The target is TrmO, a tRNA (N6-threonylcarbamoyladenosine(37)-N6)-methyltransferase from Desulfarculus.

Target sequence: MEPIGVIHSGLSDTSQAPRQGREAGLLAQIEIFPPWRPGLEGLAPGRWLWVIYHFHLAGPPKLKVHPRRDPSRPLTGVFNTRSPRRPNPLALCLVRLEEVQDGLLTVRGLEAVEGTPVIDIKPYIPRLDQPGEDEA

Starting minibinder: QSIEELELEFFRSFAKKMREFAKKFAKENGVKFVNYKLEGVSPELEKEFYKELQGKGAELRAELDKEIKENQ

Modelled complex:
């Protein structure tokens, strides 16, 4: 599975909280590689996107972890967490699209380190992605 | 000049600067650079590559953070 792009964030460490006094998150860019740029047609600022990216620097898998790296929480299976130390270290992040120009997506809320490979992008669609209402 | 305008202006050139830096790293190590990836490299050189990218990115972003602080 080959990346379609790369994250330009200028970050070397994502353990810190968003900057104080800022809105919903830090700005970053996703560069989409030339062969895949036609797939950006129809994207517009103001849309929400799912970004699937690779924790390319993650350590070996750890099948049981403390959630949020909090030792006071009981061990749980990695699939019941968002820990990067998983068999296929993929991240899922919801971002707000601010600009689209020349294969560069400027987004807010993406807190991945500089150089992180992007695997895929999908639109957030409320009808599909929000849990349904209670069933009758 | 708002913080958001400073951030947007910074990012308009940031990806290009990082790509140029990555290309230079690849050339200095005699390896091909394709789709933001080094081809045929040892795990050690690959890890060094990502470390260098993070360092360069942090350097450039520190300039932005300093400019934002001076405008507050």
């Amino acid at each position: 599975m080959e990346p379609i792009g790369v994250i330009h964030s200028g970050l070397s460490d994502t353990s810190q909280a968003p900057r104080q006094g800022r809105e919903a998150g830090l700005l970053a860019q996703i560069e989409i590689f030339p062969p895949w740029r036609p797939g950006l047609e129809g994207l517009a600022p103001g849309r929400w996107l799912w970004v699937i990216y690779h924790f390319h620097l993650a350590g070996p898998p750890k099948l049981k972890v403390h959630p949020r790296r909090d030792p006071s929480r009981p061990l749980t299976g990695v699939f019941n967490t968002r820990s990067p130390r998983r068999p296929n270290p993929l991240a899922l992040c919801l971002v707000r699209l601010e600009e689209v120009q020349d294969g560069l997506l400027t987004v807010r809320g993406l807190e991945a380190v500089e150089g992180t490979p992007v695997i895929d992008i999908k639109p957030y669609i409320p009808r599909l992605d929000q849990p349904g209402e209670d069933e009758a | 000049q708002s913080i958001e305008e400073l951030e947007l202006e910074f990012f308009r050139s940031f990806a290009k600067k990082m790509r140029e830096f990555a290309k230079k790293f690849a050339k200095e190590n005699g390896v091909k650079f394709v789709n933001y990836k080094l081809e045929g490299v040892s795990p050690e050189l690959e890890k060094e590559f990502y470390k260098e990218l993070q360092g360069k990115g942090a350097e450039l972003r520190a300039e932005l953070d300093k400019e934002i602080k001076e405008n507050q």

All structures here, and all verdicts on whether binding rises, falls or holds, are computed rather than measured.

Q: Good or bad for binding: F to L at position 33 of the binder?

A: Good, by prediction. This loop position has no steady contact with the target as either phenylalanine or leucine. Elsewhere, binder M18 gains packing against target H8 and binder Q54 against target V113, while binder R61 loses its contact with target L11. The smaller side chain may help indirectly, by changing how the binder's helices settle. This mutant becomes the current lead, and L33 is carried forward.

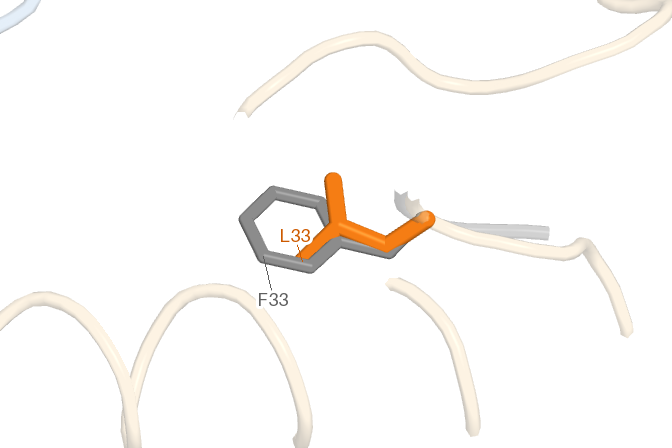
F to L at position 33, with the old side chain gray and the new one orange; target residues, blue in close-ups, are too distant to appear here. Only one of the repeated predictions is pictured each time, with dashes for its possible hydrogen bonds; the discussion ignores those that don't recur across predictions.

Q: True or false: E to K at position 7 makes the current lead a weaker binder of the target.

A: True, it is predicted to become weaker. In the binder's first helix, E7 rests against target L27 and forms a salt bridge with target R108. Lysine only grazes L27, and its positive charge cannot pair with arginine. Binder E4 picks up a bridge to R108, apparently without making up the loss, so E7 stays.

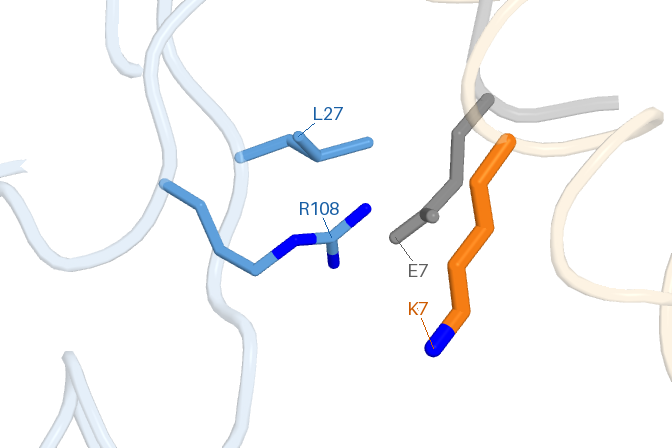
E to K at position 7, with target L27 and R108.

Q: Briefly: F to S at position 14 and binding?

A: It impairs predicted binding. From the second helix, the binder's F14 ring covers target H8, G10 and E114. The small, polar serine holds none of these contacts, which probably leaves the patch poorly covered. The salt bridge from binder E7 to target R108 and the backbone hydrogen bond between binder F11 and target Q29 also go, though binder R12 gains a hydrogen bond to target Q101. F14 is kept.

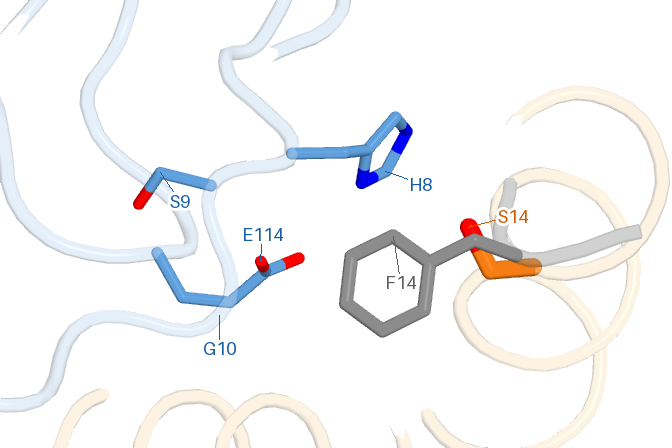
F to S at position 14, with target H8, S9, G10 and E114.

Q: Suppose R to A at position 61 were present. Would the current lead become a poorer binder?

A: Yes, a poorer one in the model. R61, in the binder's third helix, hydrogen-bonds to the backbone of target S9 and lies against target G10. Alanine still touches G10, but its methyl group cannot donate a hydrogen bond. That missing bond is the likely cost, and the replacement is dropped.

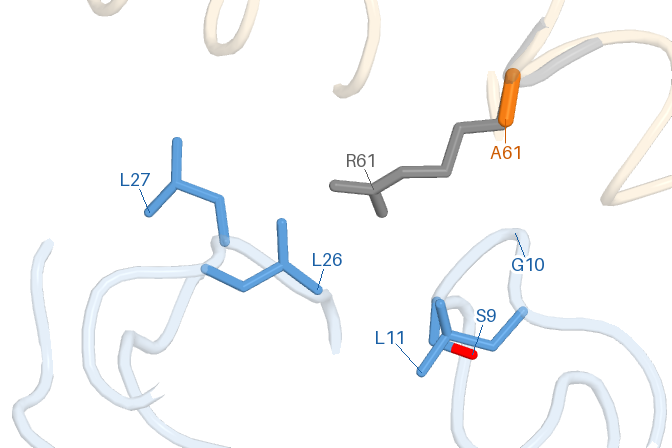
R to A at position 61, with target S9, G10, L11, L26 and L27.

Q: Is G to K at position 57 deleterious to binding of the target?

A: Yes, it is predicted to be strongly deleterious. Binder G57, in the third helix, only brushes target G10 and E114. Lysine presses against target S9, G10 and L11 and hydrogen-bonds to S9 and the L11 backbone, and binder Y36 gains contacts too. However, binder F14 comes away from target E114, binder M18 from target H8, and binder Q54 from target S12. Glycine plausibly leaves room for the target loop to sit close, so a long side chain can add contacts yet spoil the wider fit. G57 stays.

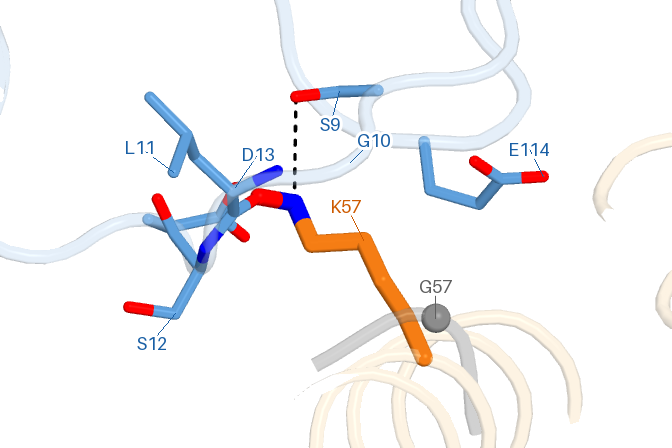
G to K at position 57, with target S9 through D13 and E114.

Q: What happens to binding in the mutant with R to M at position 61?

A: It is expected to go down sharply. Methionine is long and flexible like arginine, but it lacks the charge and the donor groups for the hydrogen bond to the target S9 backbone. The mutant cannot be placed on the target with confidence, so its contacts are unknown and this explanation is tentative. The current lead is unchanged.

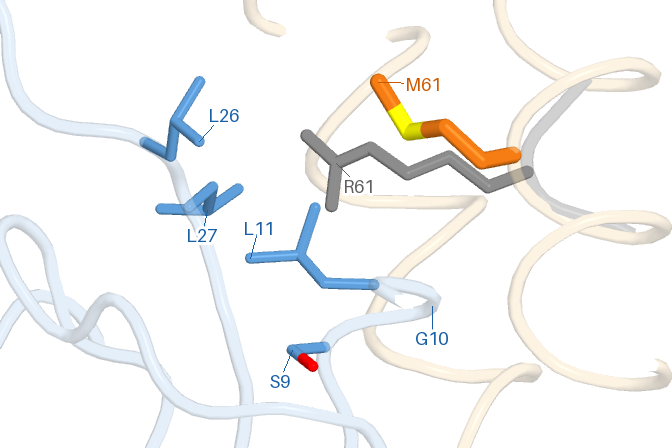
R to M at position 61, with the mutant laid onto the earlier design's pose beside target S9, G10, L11, L26 and L27.

Q: Good or bad for binding: F to T at position 14?

A: Bad, according to the prediction. Threonine keeps the phenylalanine's contact with target H8 but no longer covers target G10 or E114, and binder A15 and Y36 both lose their packing against H8. A short, polar side chain seems a poor substitute for the ring, and threonine's branching next to the backbone is also generally unfavorable in a helix. F14 remains.

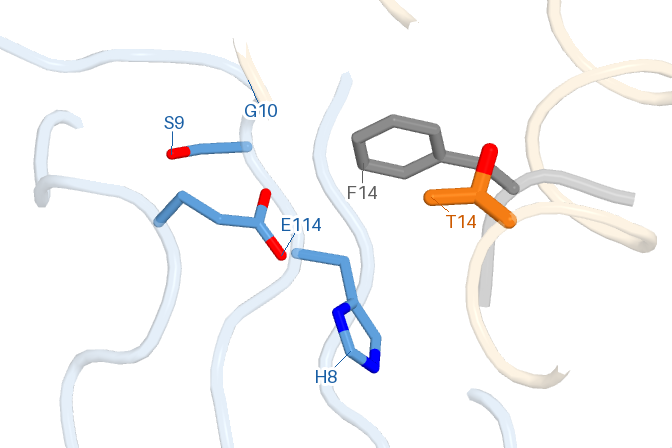
F to T at position 14, with target H8, S9, G10 and E114.

Q: True or false: L to P at position 8 weakens binding to the target.

A: True, modelled binding becomes much weaker. Proline touches target L27 just as leucine does, but binder E7 loses its salt bridge to target R108, and binder F11 its backbone hydrogen bond with target Q29. Proline lacks the amide hydrogen that helps hold a helix together, so it probably distorts the first helix and displaces its neighbors. L8 is kept.

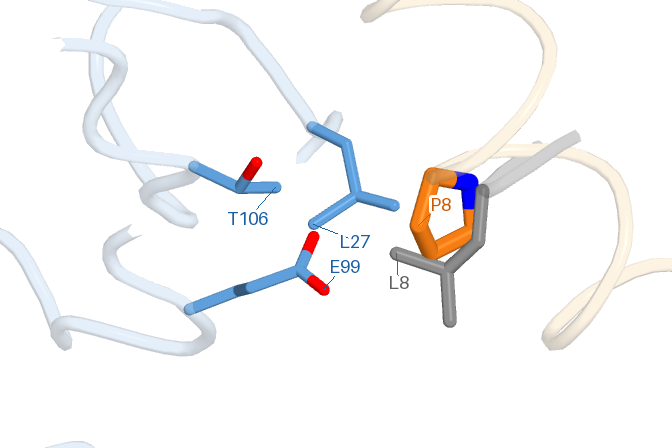
L to P at position 8, with target L27, E99 and T106.

Q: Briefly: R to S at position 61 and binding?

A: It impairs binding in the model. Serine only skims target S9 and G10, where arginine makes a backbone hydrogen bond and packs closely. Although a hydroxyl can donate a hydrogen bond, this one appears to sit on too short a side chain to do so here. R61 stays.

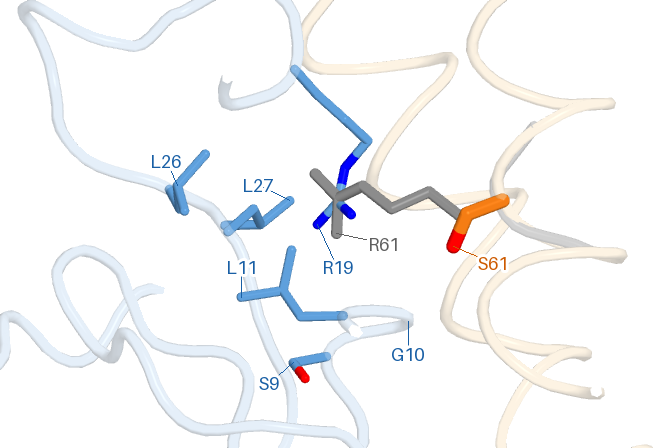
R to S at position 61, with target S9, G10, L11, R19, L26 and L27.

Q: Suppose F to L at position 11 were present. Would the current lead bind the target more poorly?

A: Yes, it is predicted to. F11, in the binder's first helix, spans target L27, A28 and Q29. Leucine retains L27, Q29 and the backbone hydrogen bond with Q29 but loses A28, and the salt bridge between binder E7 and target R108 disappears. Being hydrophobic is apparently not enough, and the broad ring may simply fill the site better. The replacement is set aside.

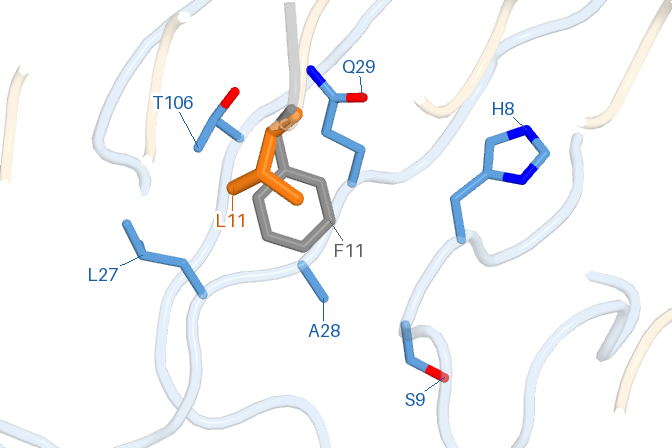
F to L at position 11, with target H8, S9, L27, A28, Q29 and T106.

Q: Is F to N at position 11 deleterious to binding of the target?

A: Yes, and the predicted loss is large. Like leucine, asparagine keeps target L27, Q29 and the backbone hydrogen bond while losing target A28, so these contacts do not explain why it fares worse. A reasonable inference is that a polar amide pays a price for shedding water at a site suited to a nonpolar ring. F11 remains.

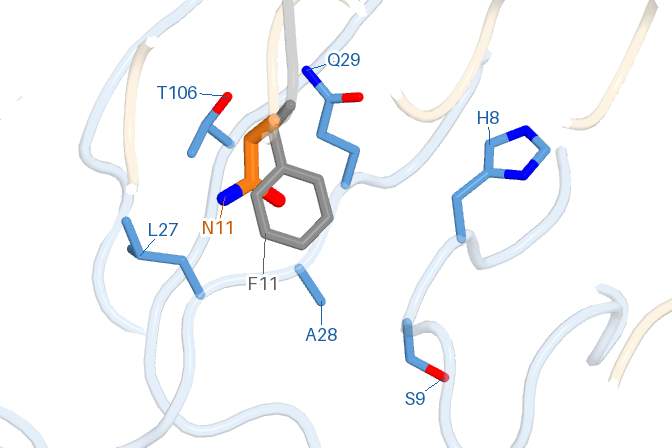
F to N at position 11, with target H8, S9, L27, A28, Q29 and T106.

Q: What happens to binding in the mutant with F to M at position 14?

A: It is expected to stay about where it is. Methionine holds target H8 but gives up target G10 and E114, while binder E7 loses its bridge to target R108 and binder A15 its contact with H8. Threonine also touches only H8 yet does worse, so the contacts alone do not account for this tolerance. Taken with serine, the results suggest that nonpolar bulk matters here. With no clear gain, the current lead keeps F14.

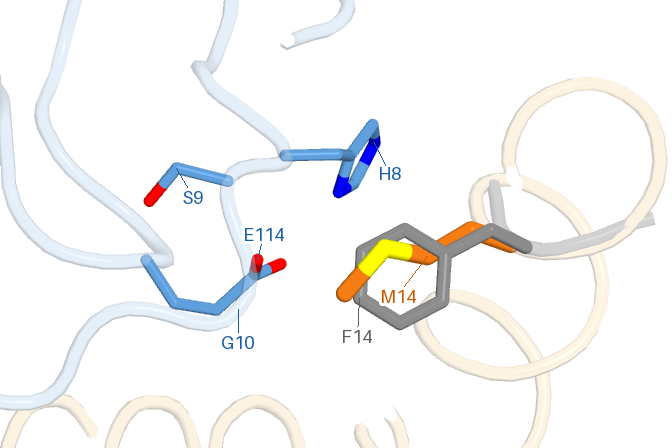
F to M at position 14, with target H8, S9, G10 and E114.

Q: Good or bad for binding: S to G at position 13?

A: Good, in the prediction. Neither residue makes lasting contact with the target from this loop between the binder's first two helices. Elsewhere, binder A58 gains a backbone-to-backbone hydrogen bond with target G10 and binder R61 regains target L11, while binder F11 loses its backbone bond with target Q29. Glycine allows backbone angles that other residues resist, which may ease the turn and help seat the helices. This mutant becomes the current lead, carrying G13 and L33.

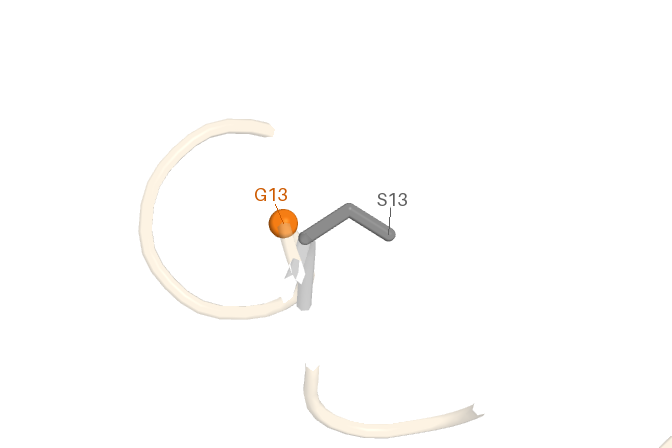
S to G at position 13, with no target residue near enough to draw.

Q: True or false: M to N at position 18 makes the current lead a weaker binder.

A: True, its computed binding is weaker. M18, in the binder's second helix, lies against target H8 and E114, whereas the shorter, polar asparagine reaches only E114. Other contacts shuffle: binder F14, for instance, trades target E114 for S9, and binder Q54 loses target V113. Reduced nonpolar cover over H8 is a plausible cause, and M18 is kept.

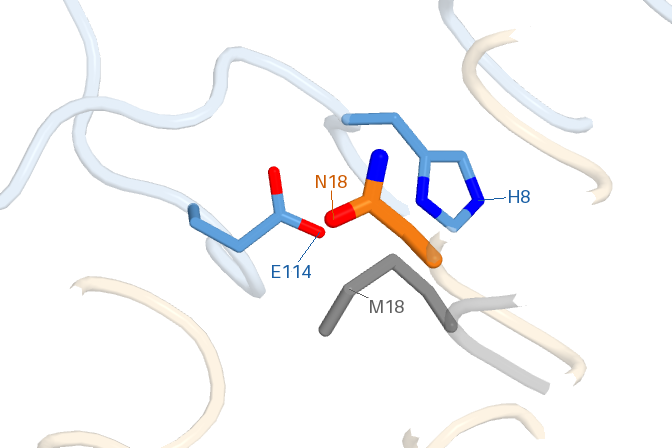
M to N at position 18, with target H8 and E114.

Q: Briefly: A to L at position 15 and binding?

A: It greatly impairs predicted binding. Both side chains reach from the second helix to target H8 and L104, so the added bulk finds no new partner. Meanwhile binder M18 loses H8, and binder A58 loses its backbone bond with target G10. Alanine probably fits a tight space in which leucine acts as a wedge. A15 stays.

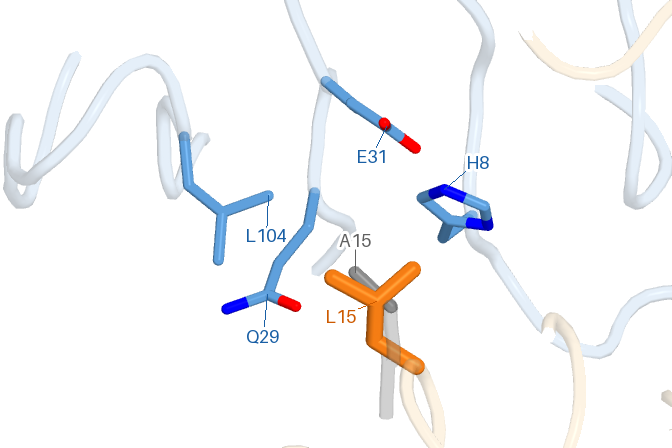
A to L at position 15, with target H8, Q29, E31 and L104.

Q: Suppose N to D at position 35 were present. Would the current lead become a poorer binder?

A: Yes, a poorer one by prediction. This binder loop residue rests on target F33 in either form. Some contacts appear along the first helix, but binder F11, F14 and M18 lose packing against target Q29, E114 and H8, respectively. Aspartate has nearly the shape of asparagine, so its negative charge is the suspect, although the local contact does not show why. N35 is retained.

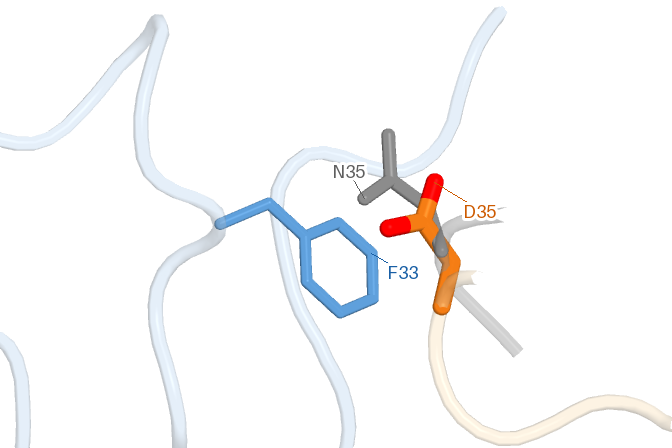
N to D at position 35, with target F33.

Q: Is R to T at position 61 deleterious to binding of the target?

A: Yes, severely so in the model. In the current lead, R61 bonds to the target S9 backbone and lies along target G10 and L11, despite sitting near the like-charged target R22. Threonine makes only glancing contact with S9 and G10, and the backbone bond between binder A58 and G10 is lost. Like the other replacements here, it seems to lack arginine's combination of reach and hydrogen bonding. R61 stays.

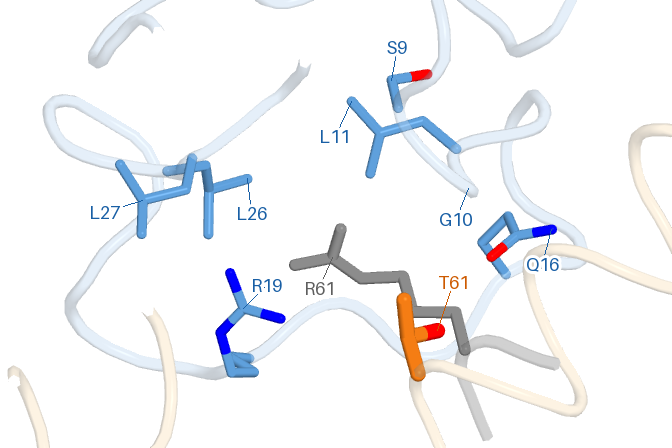
R to T at position 61, with target residues including S9, G10, L11, Q16 and R19.

Q: What happens to binding in the mutant with Y to I at position 36?

A: It is predicted to go down steeply. From a binder loop, Y36 spreads across target V6, H8 and F33, and isoleucine keeps only V6. Binder Q54 also loses target V113 and binder A58 its bond with target G10, though binder F11 recovers its bond with target Q29. A compact aliphatic group probably cannot match tyrosine's reach toward the two target rings. Y36 is kept.

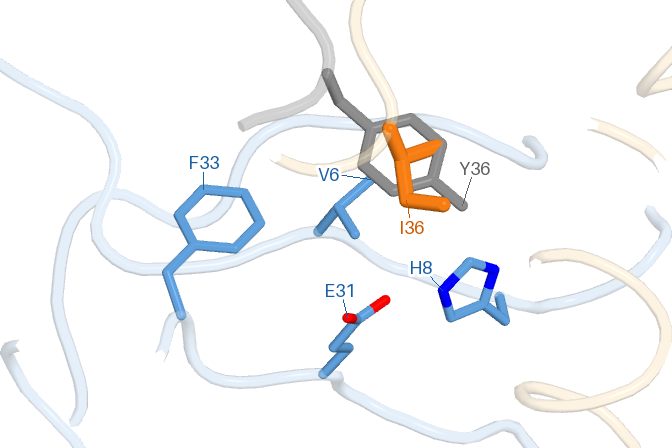
Y to I at position 36, with target V6, H8, E31 and F33.

Q: Good or bad for binding: E to Q at position 46?

A: Good, as computed. This third-helix position has no stable contact with the target before or after. Binder Y36 loses target H8 and binder A58 loses its backbone bond with target G10, so the contacts do not explain the gain. Removing a negative charge might benefit the binder's fold or its longer-range electrostatics. The mutant becomes the current lead.

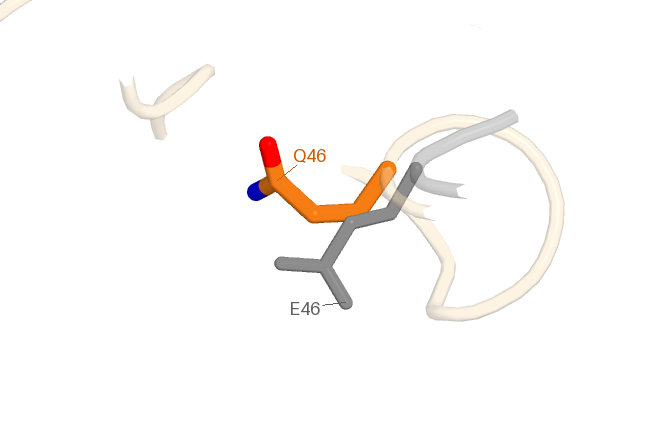
E to Q at position 46, with no target residue near enough to draw.

The best design overall combines S to G at position 13, F to L at position 33 and E to Q at position 46. It is predicted to bind far better than the starting design, and its interface is modelled with confidence.

Final sequence: QSIEELELEFFRGFAKKMREFAKKFAKENGVKLVNYKLEGVSPELQKEFYKELQGKGAELRAELDKEIKENQ

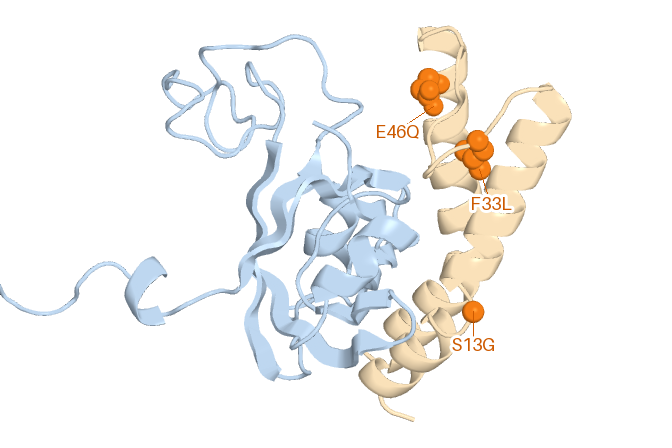
The whole final complex, with the target pale blue, the binder pale orange and the side chains that differ from the start as orange spheres.

Q: What does this target want from a binder?

A: The predictions favor closely fitted nonpolar cover over the target's strands around H8 and L27 to Q29. On the binder, that means a phenylalanine ring at 11, a large nonpolar residue at 14 (phenylalanine or methionine), a small alanine at 15, methionine at 18, and tyrosine at 36 against target V6 and F33. They also favor binder E7 opposite target R108, a neutral asparagine at binder position 35, and binder R61 reaching the target S9 backbone, with binder G57 apparently leaving room for that loop.

They disfavor extra bulk at binder positions 15 and 57, short polar residues at 11, 14 and 18, smaller aliphatic groups for the rings at 11 and 36, proline at 8, charge reversal at 7, a negative charge at 35, and every replacement tried at 61. All the predicted gains come from keeping the contact residues and changing binder positions that make no steady contact with the target: glycine at 13, leucine at 33 and glutamine at 46.